Target, a muconolactone isomerase domain-containing protein from a Saprospiraceae bacterium: MSENGGNIRYMVEFTIPDDFTQEMAESIPAQRNKVETYFYNGKLLSYTLAADRSKLWAIFVCHSEAELINLIEKLPMTKYLDYNYNQILFHEMITKFPSFSLN

Starting binder, a nanobody: QVQLQESGGGLVQPGGSLRLSCAASGRTSSTYDMGWFRQAPGKGREFVASINSEVDYTDYTDSVKGRFTISRDNAKNTMYLQMNNLKPEDTATYYCARGYGFTPIRKEVAVEHWGQGTQVTVSS

The predicted pose of the binder on its target:
């Protein structure tokens, strides 16, 4: 049995309503800024919008479910969206090998 | 700062054609929706067409379907509107638009940045 002593990853799904209001639009610049802050602080690993604009997926890195909810609720657009989340067991993606050569 | 510059407007006879261009500069990306709105004298600004070439999305208002074609050249950061079989009711100032990205451009509320406009006049 392996022990996890580090950060917990969550996949969050936001549902974007069909009716796009001026109030929602006006919050988007602040949303962009908060997302960039979360990237910088290592709390957000990805931020993905569906082609039909119905869903937005984000991977958060947190110490607890309580921290996750706090991070989500501080996003400017959350009050206009529904969301659900699942803890991630694993997440694989293409990465580059570190390149350290002593040639 | 995003800047949008329209060109290609002019005077044309009914049944004629024009091609509008919109050059985008600043922080641009193929992931943002782009589109065209128009405003006739004394009227509100109305949606004409929108495109997101990243996902092959295009949309048109009903009155221009089959006559207008929107396209985008991402390498040149330029959007085009090919207008065929022009009618007097197409007379308007045409505005280039770039959206917020969370919803396709269909209404003014979805537009984050506007161009300055180019005049199209369809008259005999």
């Amino acid at each position: 049995m392996s022990e996890n002593g580090g950060n917990i990853r969550y996949m969050v799904e936001f549902t974007i309503p069909d009716d796009f209001t001026q109030e929602m639009a006006e919050s988007i610049p602040a949303q962009r800024n908060k997302v960039e802050t979360y990237f910088y602080n290592g709390k957000l690993l990805s931020y993905t919008l569906a082609a039909d604009r119905s869903k937005l997926w984000a991977i958060f890195v947190c110490h607890s479910e309580a921290e996750l909810i706090n991070l989500i609720e501080k996003l400017p657009m959350t009050k206009y969206l529904d969301y659900n989340y699942n803890q991630i067991l694993f997440h694989e993606m293409i990465t580059k090998f570190p390149s350290f050569s002593l040639n | 700062q995003v800047q949008l510059q329209e060109s290609g407007g002019g005077l044309v006879q009914p049944g004629g054609s024009l091609r509008l261009s919109c050059a985008a500069s600043g922080r641009t990306s193929s992931t943002y929706d782009m589109g065209w709105f128009r405003q006739a004298p004394g009227k509100g600004r109305e949606f004409v067409a929108s495109i997101n070439s990243e996902v092959d999305y295009t949309d048109y208002t009903d009155s221009v379907k089959g006559r207008f074609t929107i396209s985008r050249d991402n390498a040149k950061n330029t959007m085009y509107l090919q207008m065929n079989n022009l009618k007097p009711e197409d007379t308007a100032t045409y505005y280039c638009a770039r959206g917020y990205g969370f919803t396709p451009i269909r209404k003014e509320v979805a537009v984050e940045h506007w161009g300055q406009g180019t005049q199209v006049t369809v008259s005999s």

The site combines helical residues of the target (including Ala25, Ile28 and Arg32), strand residues (including Leu49 and Leu56) and loop residues (including Ile16, Phe20, Arg53 and Met77). The binder meets it mainly through CDR3, where Tyr100, Phe102, Thr103, Pro104 and Val109 make packing contacts. Binder Asp33 and Glu112 form salt bridges with target Arg53 and Arg32, respectively. Numbering runs sequentially along each chain and follows no antibody scheme.

All structures and outcomes here are computed, and none is measured. Each candidate is built from, and compared with, the best design so far, called the incumbent.

## Candidate 1: position 101

What does Gly101Ser do in the binder's CDR3?

Prediction: The candidate scores below the starting design. Gly101 only grazes target Leu49 and Arg53, and the serine variant has no reliable placement. The loop may need glycine's small size or backbone freedom.

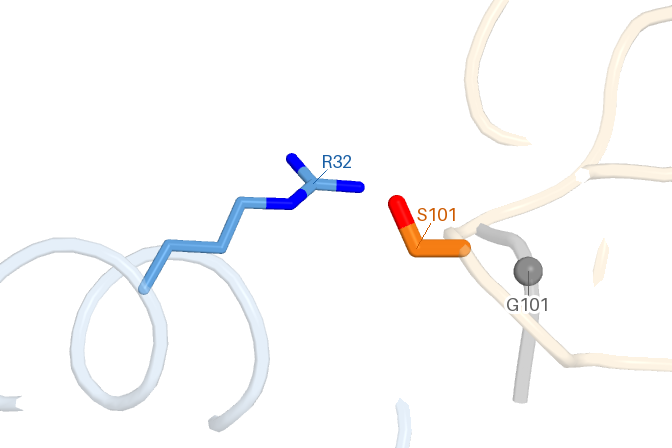
Gly101Ser is overlaid on the earlier pose near target Arg32, with the old side chain gray, the new one orange and target residues blue. The close-ups each come from a single predicted structure, whose polar contacts are dashed; the text goes by what most predictions agree on, which may be fewer bonds.

## Candidate 2: position 102

How does the binder respond to Phe102Arg?

Prediction: Predicted binding is far weaker. Phe102 lies against target Ile16, Phe20, Ile28, Leu56 and Met77, a hydrophobic pocket. With arginine the binding mode becomes uncertain, plausibly because burying a charge among these side chains is costly.

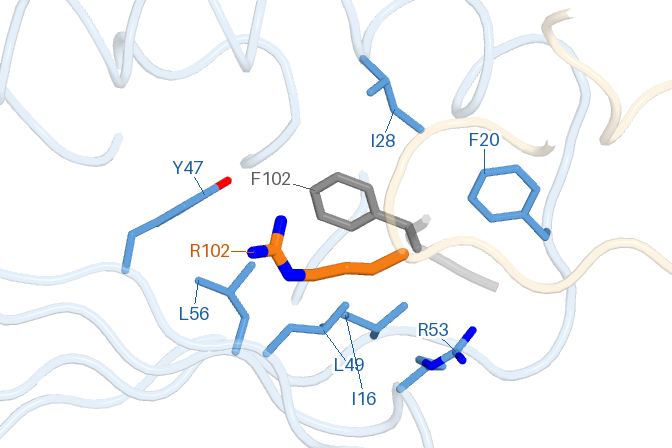
Phe102Arg is overlaid on the earlier pose among target Ile16, Phe20, Ile28 and Leu56.

## Candidate 3: position 102

What happens with Phe102Leu, which is aliphatic?

Prediction: Predicted affinity is lower. Leucine is hydrophobic like the ring it replaces, yet no dependable pose emerges. It probably fills too little of the target's pocket.

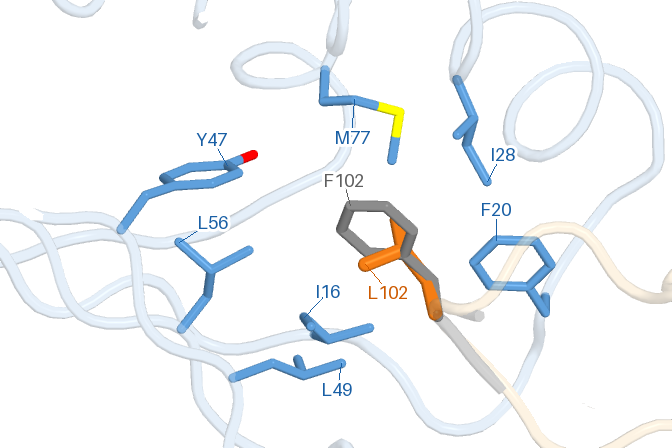
Phe102Leu is shown with target Ile16, Phe20, Ile28, Leu56 and Met77.

## Candidate 4: across the CDRs

How does Thr31Ile/Asn52Leu/Tyr100Phe/Val109Thr compare?

Prediction: It scores far below the incumbent. Binder Thr31 (CDR1) and Asn52 (CDR2) have little or no target contact, whereas Tyr100 rests on target Ala25 and Ile28, and Val109 on Gln22. The variant cannot be placed with confidence, and no single substitution can be blamed.

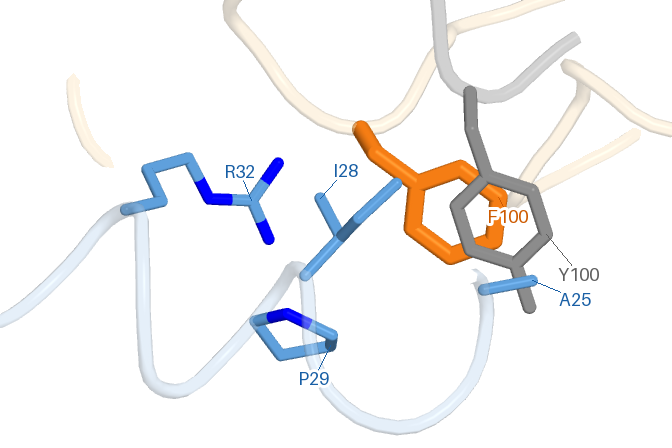
Tyr100Phe is shown with target Ala25, Ile28, Pro29 and Arg32.

## Candidate 5: position 102

What follows from the larger ring of Phe102Trp?

Prediction: The modelled interaction gets much stronger. Tryptophan keeps all of phenylalanine's partners and also reaches target Gln31 and Leu81. Together with the arginine and leucine results, this suggests a roomy pocket that rewards a broad aromatic surface. The candidate becomes the incumbent.

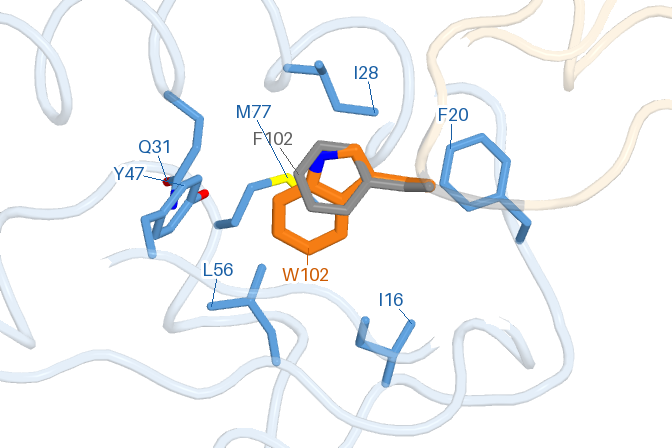
Phe102Trp is shown with target Ile16, Phe20, Ile28, Gln31, Leu56 and Met77.

## Candidate 6: position 101

How does Gly101Ser fare next to Trp102?

Prediction: Predicted affinity is much lower. The glycine's light contacts with target Leu49 and Arg53 again give way to an unresolved pose. A loss in both backgrounds supports a need for glycine in shaping the loop.

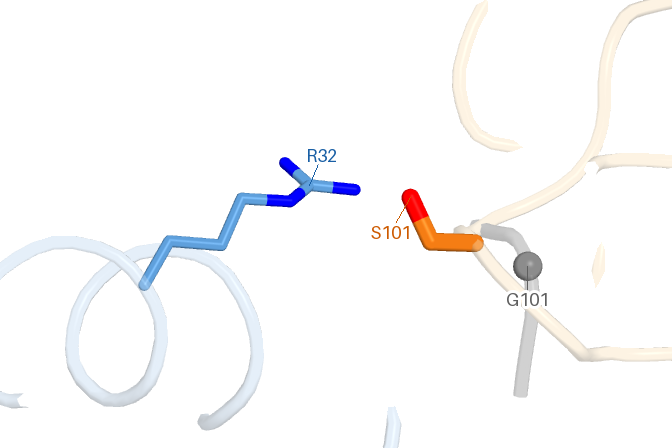
Gly101Ser is overlaid on the earlier pose near target Arg32.

## Candidate 7: position 33

What is the effect of Asp33Glu in CDR1?

Prediction: The candidate scores well below the incumbent. Asp33 pairs with target Arg53, and although glutamate keeps the charge, the variant has no trustworthy pose. The extra methylene may push the carboxylate out of position.

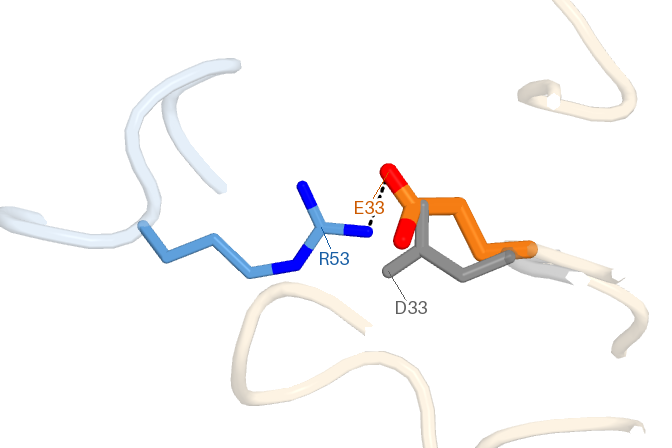
Asp33Glu is shown with target Arg53.

## Candidate 8: position 100

Where does Tyr100Ala leave the binder?

Prediction: Predicted binding is much weaker. In the incumbent, Tyr100 covers target Ala25, Ile28 and Pro29 and makes a backbone hydrogen bond to Arg32. The alanine variant's placement is uncertain, probably because a methyl group cannot cover this helical surface.

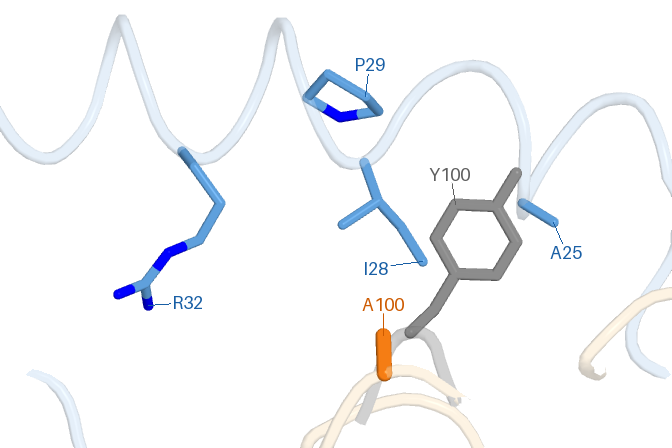
Tyr100Ala is shown with target Ala25, Ile28, Pro29 and Arg32.

## Candidate 9: position 112

What does the shorter acid of Glu112Asp do in CDR3?

Prediction: The modelled interaction gets far weaker. Both glutamate and aspartate form the salt bridge with target Arg32, so the contacts do not explain the drop. Keeping a charge pair is no guarantee of keeping predicted affinity.

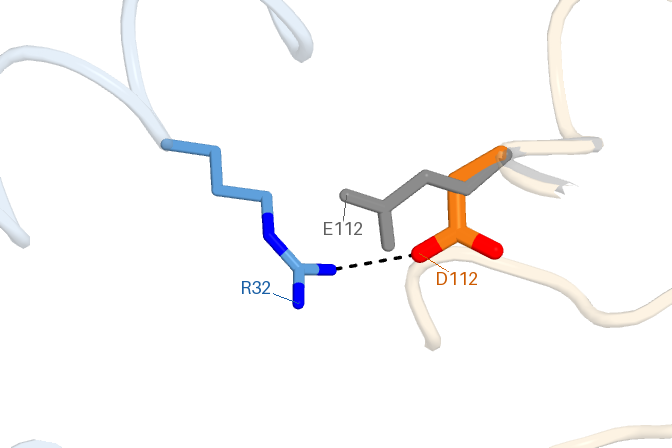
Glu112Asp is shown with target Arg32, the old binder overlaid on the new pose.

## Candidate 10: CDR1 and CDR3

What comes of Thr28Trp/Pro104Gln/Val109Met/Glu112Phe?

Prediction: Predicted affinity falls sharply. Binder Thr28 has no consistent partner, but Pro104 touches target Arg53, Val109 touches Thr21 and Gln22, and Glu112 pairs with Arg32. No clear binding mode remains. Removing the acid is one possible cause, though the effects cannot be separated.

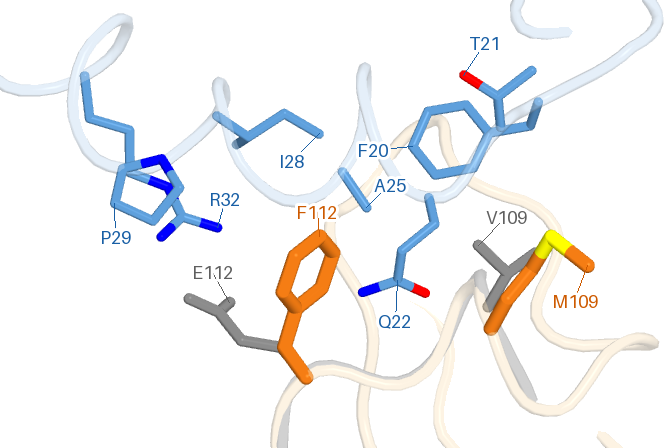
Glu112Phe and Val109Met are overlaid on the earlier pose near target Phe20, Thr21, Gln22 and Arg32.

## Candidate 11: position 32

How does Tyr32Asp in CDR1 affect the binder?

Prediction: It scores above the incumbent and replaces it. Binder Tyr32 only brushes target Arg32, and the aspartate makes no lasting contact, so direct contacts do not account for the gain. A negative charge may complement the site's arginines from a distance.

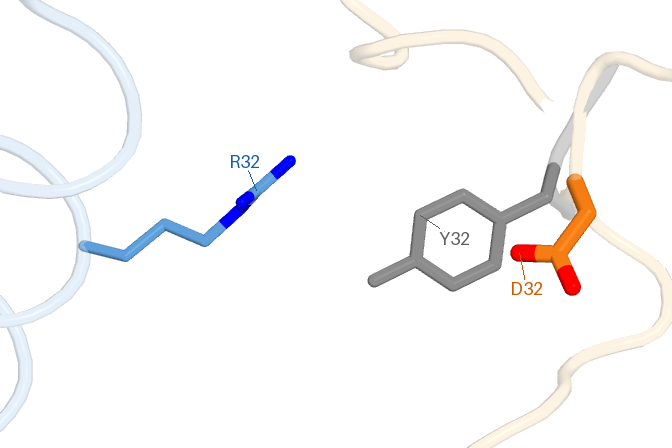
Binder substitution Tyr32Asp is shown with target Arg32.

## Candidate 12: position 33

What happens when Asp33Tyr exchanges an acid for a ring?

Prediction: Predicted binding is far weaker. Tyrosine cannot form the salt bridge with target Arg53, and the pose becomes doubtful. Taken with the glutamate result, this suggests that both charge and length matter here.

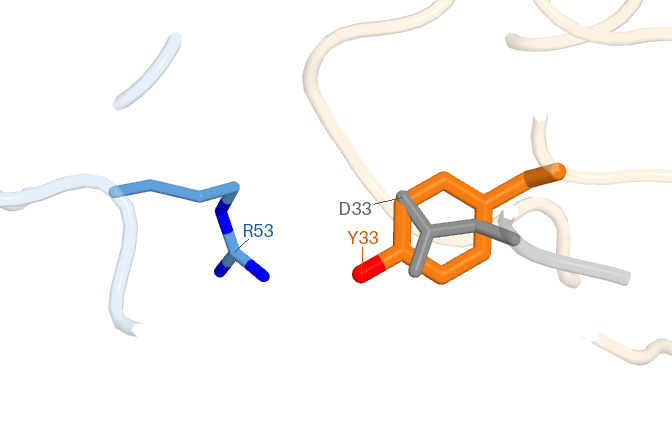
Asp33Tyr is shown with target Arg53.

## Candidate 13: position 102

What does Trp102Phe do with binder Asp32 in place?

Prediction: The modelled interaction gets weaker. Phenylalanine stays in the pocket and picks up target Leu49, but gives up Ile16, Gln31 and Leu81. Nearby, binder Tyr100 gains target Pro29 while Val109 loses Phe20. The smaller ring again appears to fill the pocket less well.

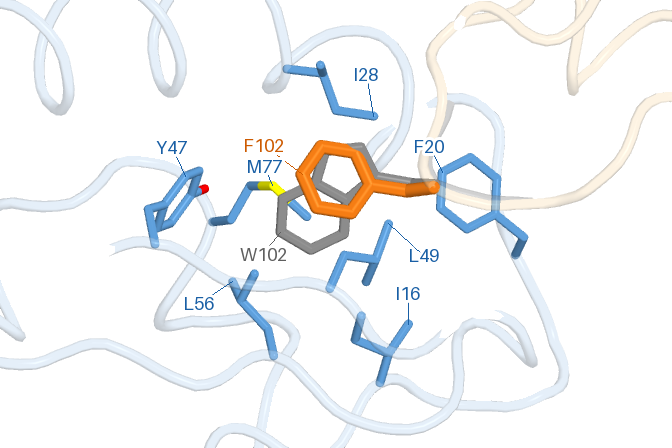
Trp102Phe is shown with target Ile16, Phe20, Ile28, Leu49, Leu56 and Met77.

## Candidate 14: along CDR3

Where does Tyr100Asp/Trp102Phe/Val109Ile/Glu112Gln land?

Prediction: It scores far below the incumbent. The set alters both aromatics that meet target Phe20 and Ile28, enlarges the residue beside Thr21 and Gln22, and neutralizes Arg32's partner. No convincing pose results. Trp102Phe is unfavorable alone, but the other substitutions' shares are unknown.

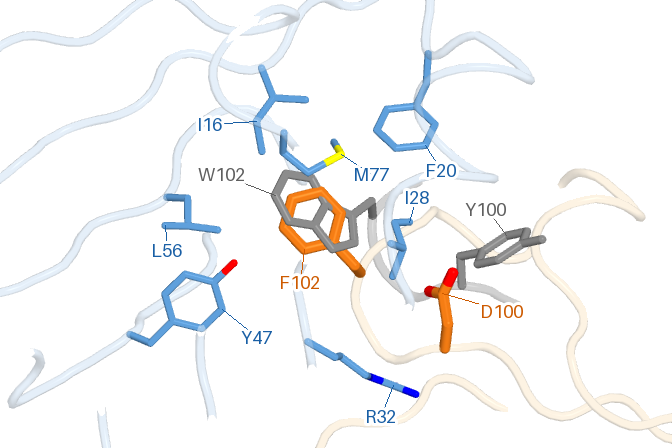
Trp102Phe and Tyr100Asp are shown with target Ile16, Phe20, Ile28, Arg32 and Leu56.

## Candidate 15: position 110

What is the result of Ala110Phe in CDR3?

Prediction: Predicted affinity is essentially unchanged, and the incumbent stays. Alanine scarcely reaches target Phe20, whereas phenylalanine lies against Phe20, Thr21 and Ala25, and binder Tyr100 gains target Pro29. However, binder Val109 loses Phe20 and Thr21, and Gly101 loses the backbone hydrogen bond it now makes to target Arg53. Gains and losses may cancel.

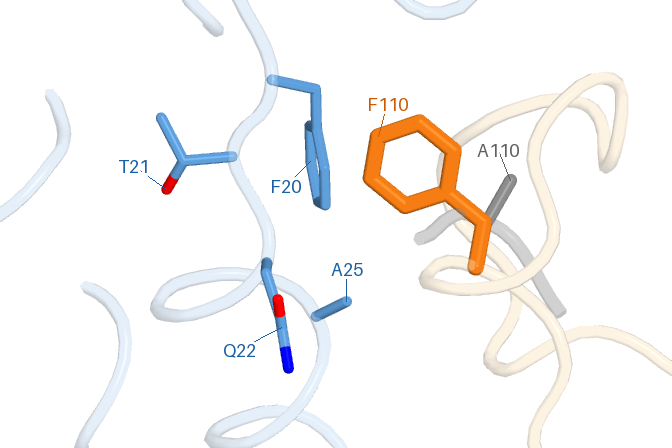
Ala110Phe is shown with target Phe20, Thr21, Gln22 and Ala25.

## Candidate 16: CDR2 and CDR3

How does Val55Ile/Tyr100Trp/Pro104Leu/Val109Ile fare?

Prediction: Predicted binding is stronger, making this the new incumbent. Trp100 keeps tyrosine's contacts with target Phe20, Ala25, Ile28 and Arg32 and adds Pro29. The others retain their partners: Ile55 has target Ala51, Leu104 has Arg53, and Ile109 has Phe20, Thr21 and Gln22. Larger hydrophobic side chains may fit these surfaces more fully, but the credit belongs to the set.

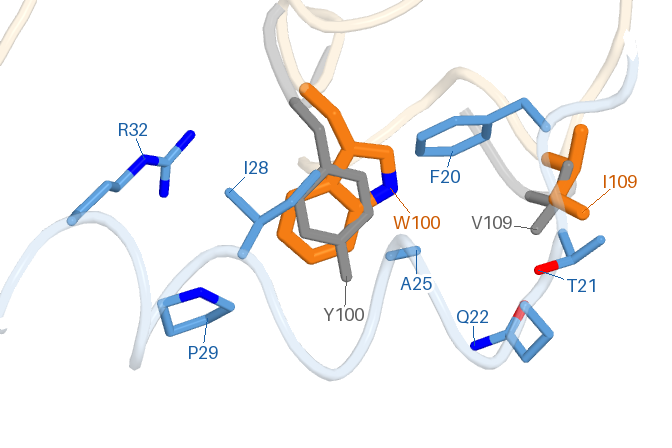
Tyr100Trp and Val109Ile are shown with target Phe20, Thr21, Gln22, Ala25, Ile28, Pro29 and Arg32.

## Candidate 17: position 103

What does Thr103Arg bring to CDR3?

Prediction: Predicted affinity is lower. Arginine keeps threonine's contact with target Phe20, lies along Asp18, and hydrogen-bonds to the backbone of Pro17, Asp18 and Asp19. Meanwhile, binder Trp102 loses target Gln31. The new bonds, which compete with water, may not repay a disturbance of the tryptophan.

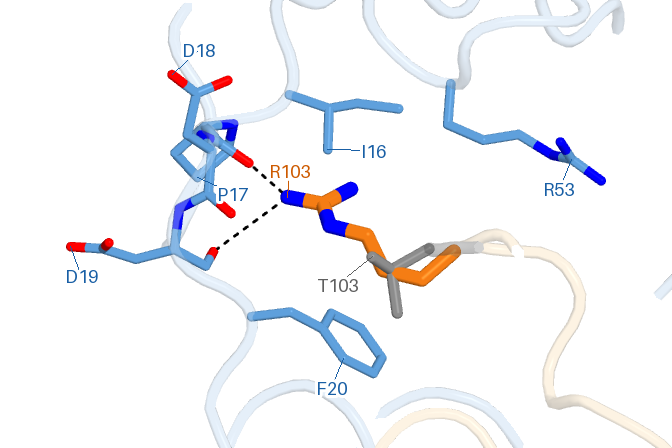
Thr103Arg is shown with target Pro17, Asp18, Asp19 and Phe20.

## Candidate 18: position 104

How does Leu104Tyr compare?

Prediction: It scores about level with the incumbent, which is retained. Tyrosine rests on target Arg53 as leucine does, and adds contact with Asp52 and a hydrogen bond to the Ala51 backbone. The position seems to accept either side chain, with no clear benefit from the extra contacts.

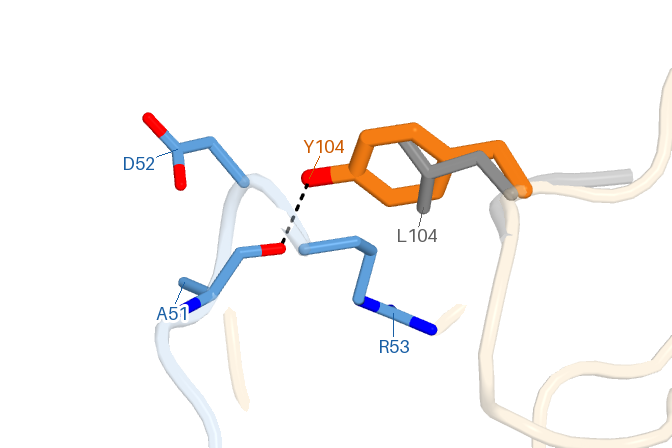
Leu104Tyr is shown with target Ala51, Asp52 and Arg53.

## Candidate 19: across the CDRs

What follows from Arg27Lys/Asp33Gly/Ile55Trp/Gly101Ala?

Prediction: The modelled interaction gets much weaker. Binder Arg27 only skims target Glu36 and Ile55 touches Ala51, while Asp33 and Gly101 both bond to target Arg53. The variant has no reliable pose. Earlier results make positions 33 and 101 likely causes, though neither is isolated here.

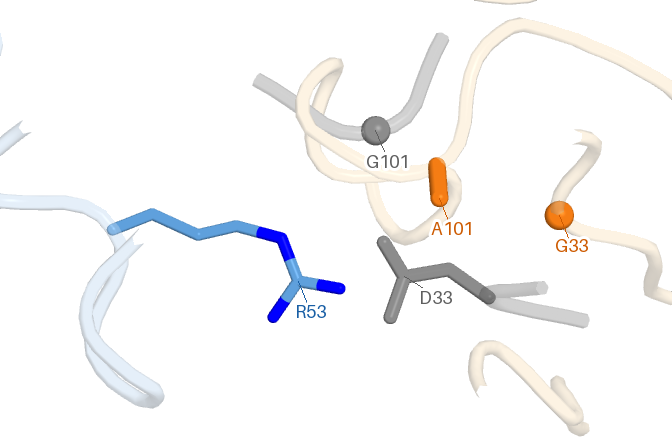
Gly101Ala and Asp33Gly are shown with target Arg53.

## What this target wants

Candidate 16 is the best design overall, carrying Tyr32Asp/Val55Ile/Tyr100Trp/Phe102Trp/Pro104Leu/Val109Ile. It scores far above the start and has a confidently predicted interface.

Final binder: QVQLQESGGGLVQPGGSLRLSCAASGRTSSTDDMGWFRQAPGKGREFVASINSEIDYTDYTDSVKGRFTISRDNAKNTMYLQMNNLKPEDTATYYCARGWGWTLIRKEIAVEHWGQGTQVTVSS

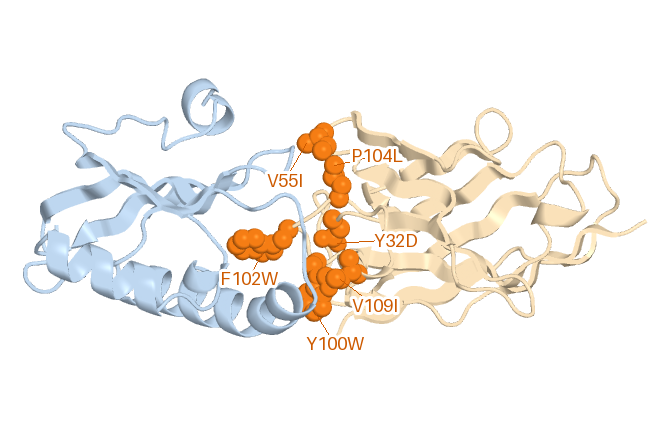
The final complex has the target in pale blue, the binder in pale orange and side chains that differ from the start as orange spheres.

The predictions favor two large aromatics in CDR3 with a glycine between them. Binder position 102 prefers tryptophan in the pocket lined by target Ile16, Phe20, Ile28, Leu56, Met77 and Leu81. Position 100 suits tyrosine or tryptophan against the target helix from Ala25 to Arg32, and Gly101 makes a backbone hydrogen bond to target Arg53.

They also favor a particular acid for each target arginine: binder Asp33 for Arg53 and binder Glu112 for Arg32. Aspartate at binder position 32 helps without a steady contact. Around this core, the binder's hydrophobic Ile55, Leu104 and Ile109 are supported as a group with Trp100, and threonine is preferred to arginine at 103.

The predictions argue against a smaller or charged side chain at 102, alanine at 100, replacing Gly101, and changing the length of either salt-bridging acid. They give no reason to pursue extra contacts for their own sake, especially where those come at the expense of existing ones.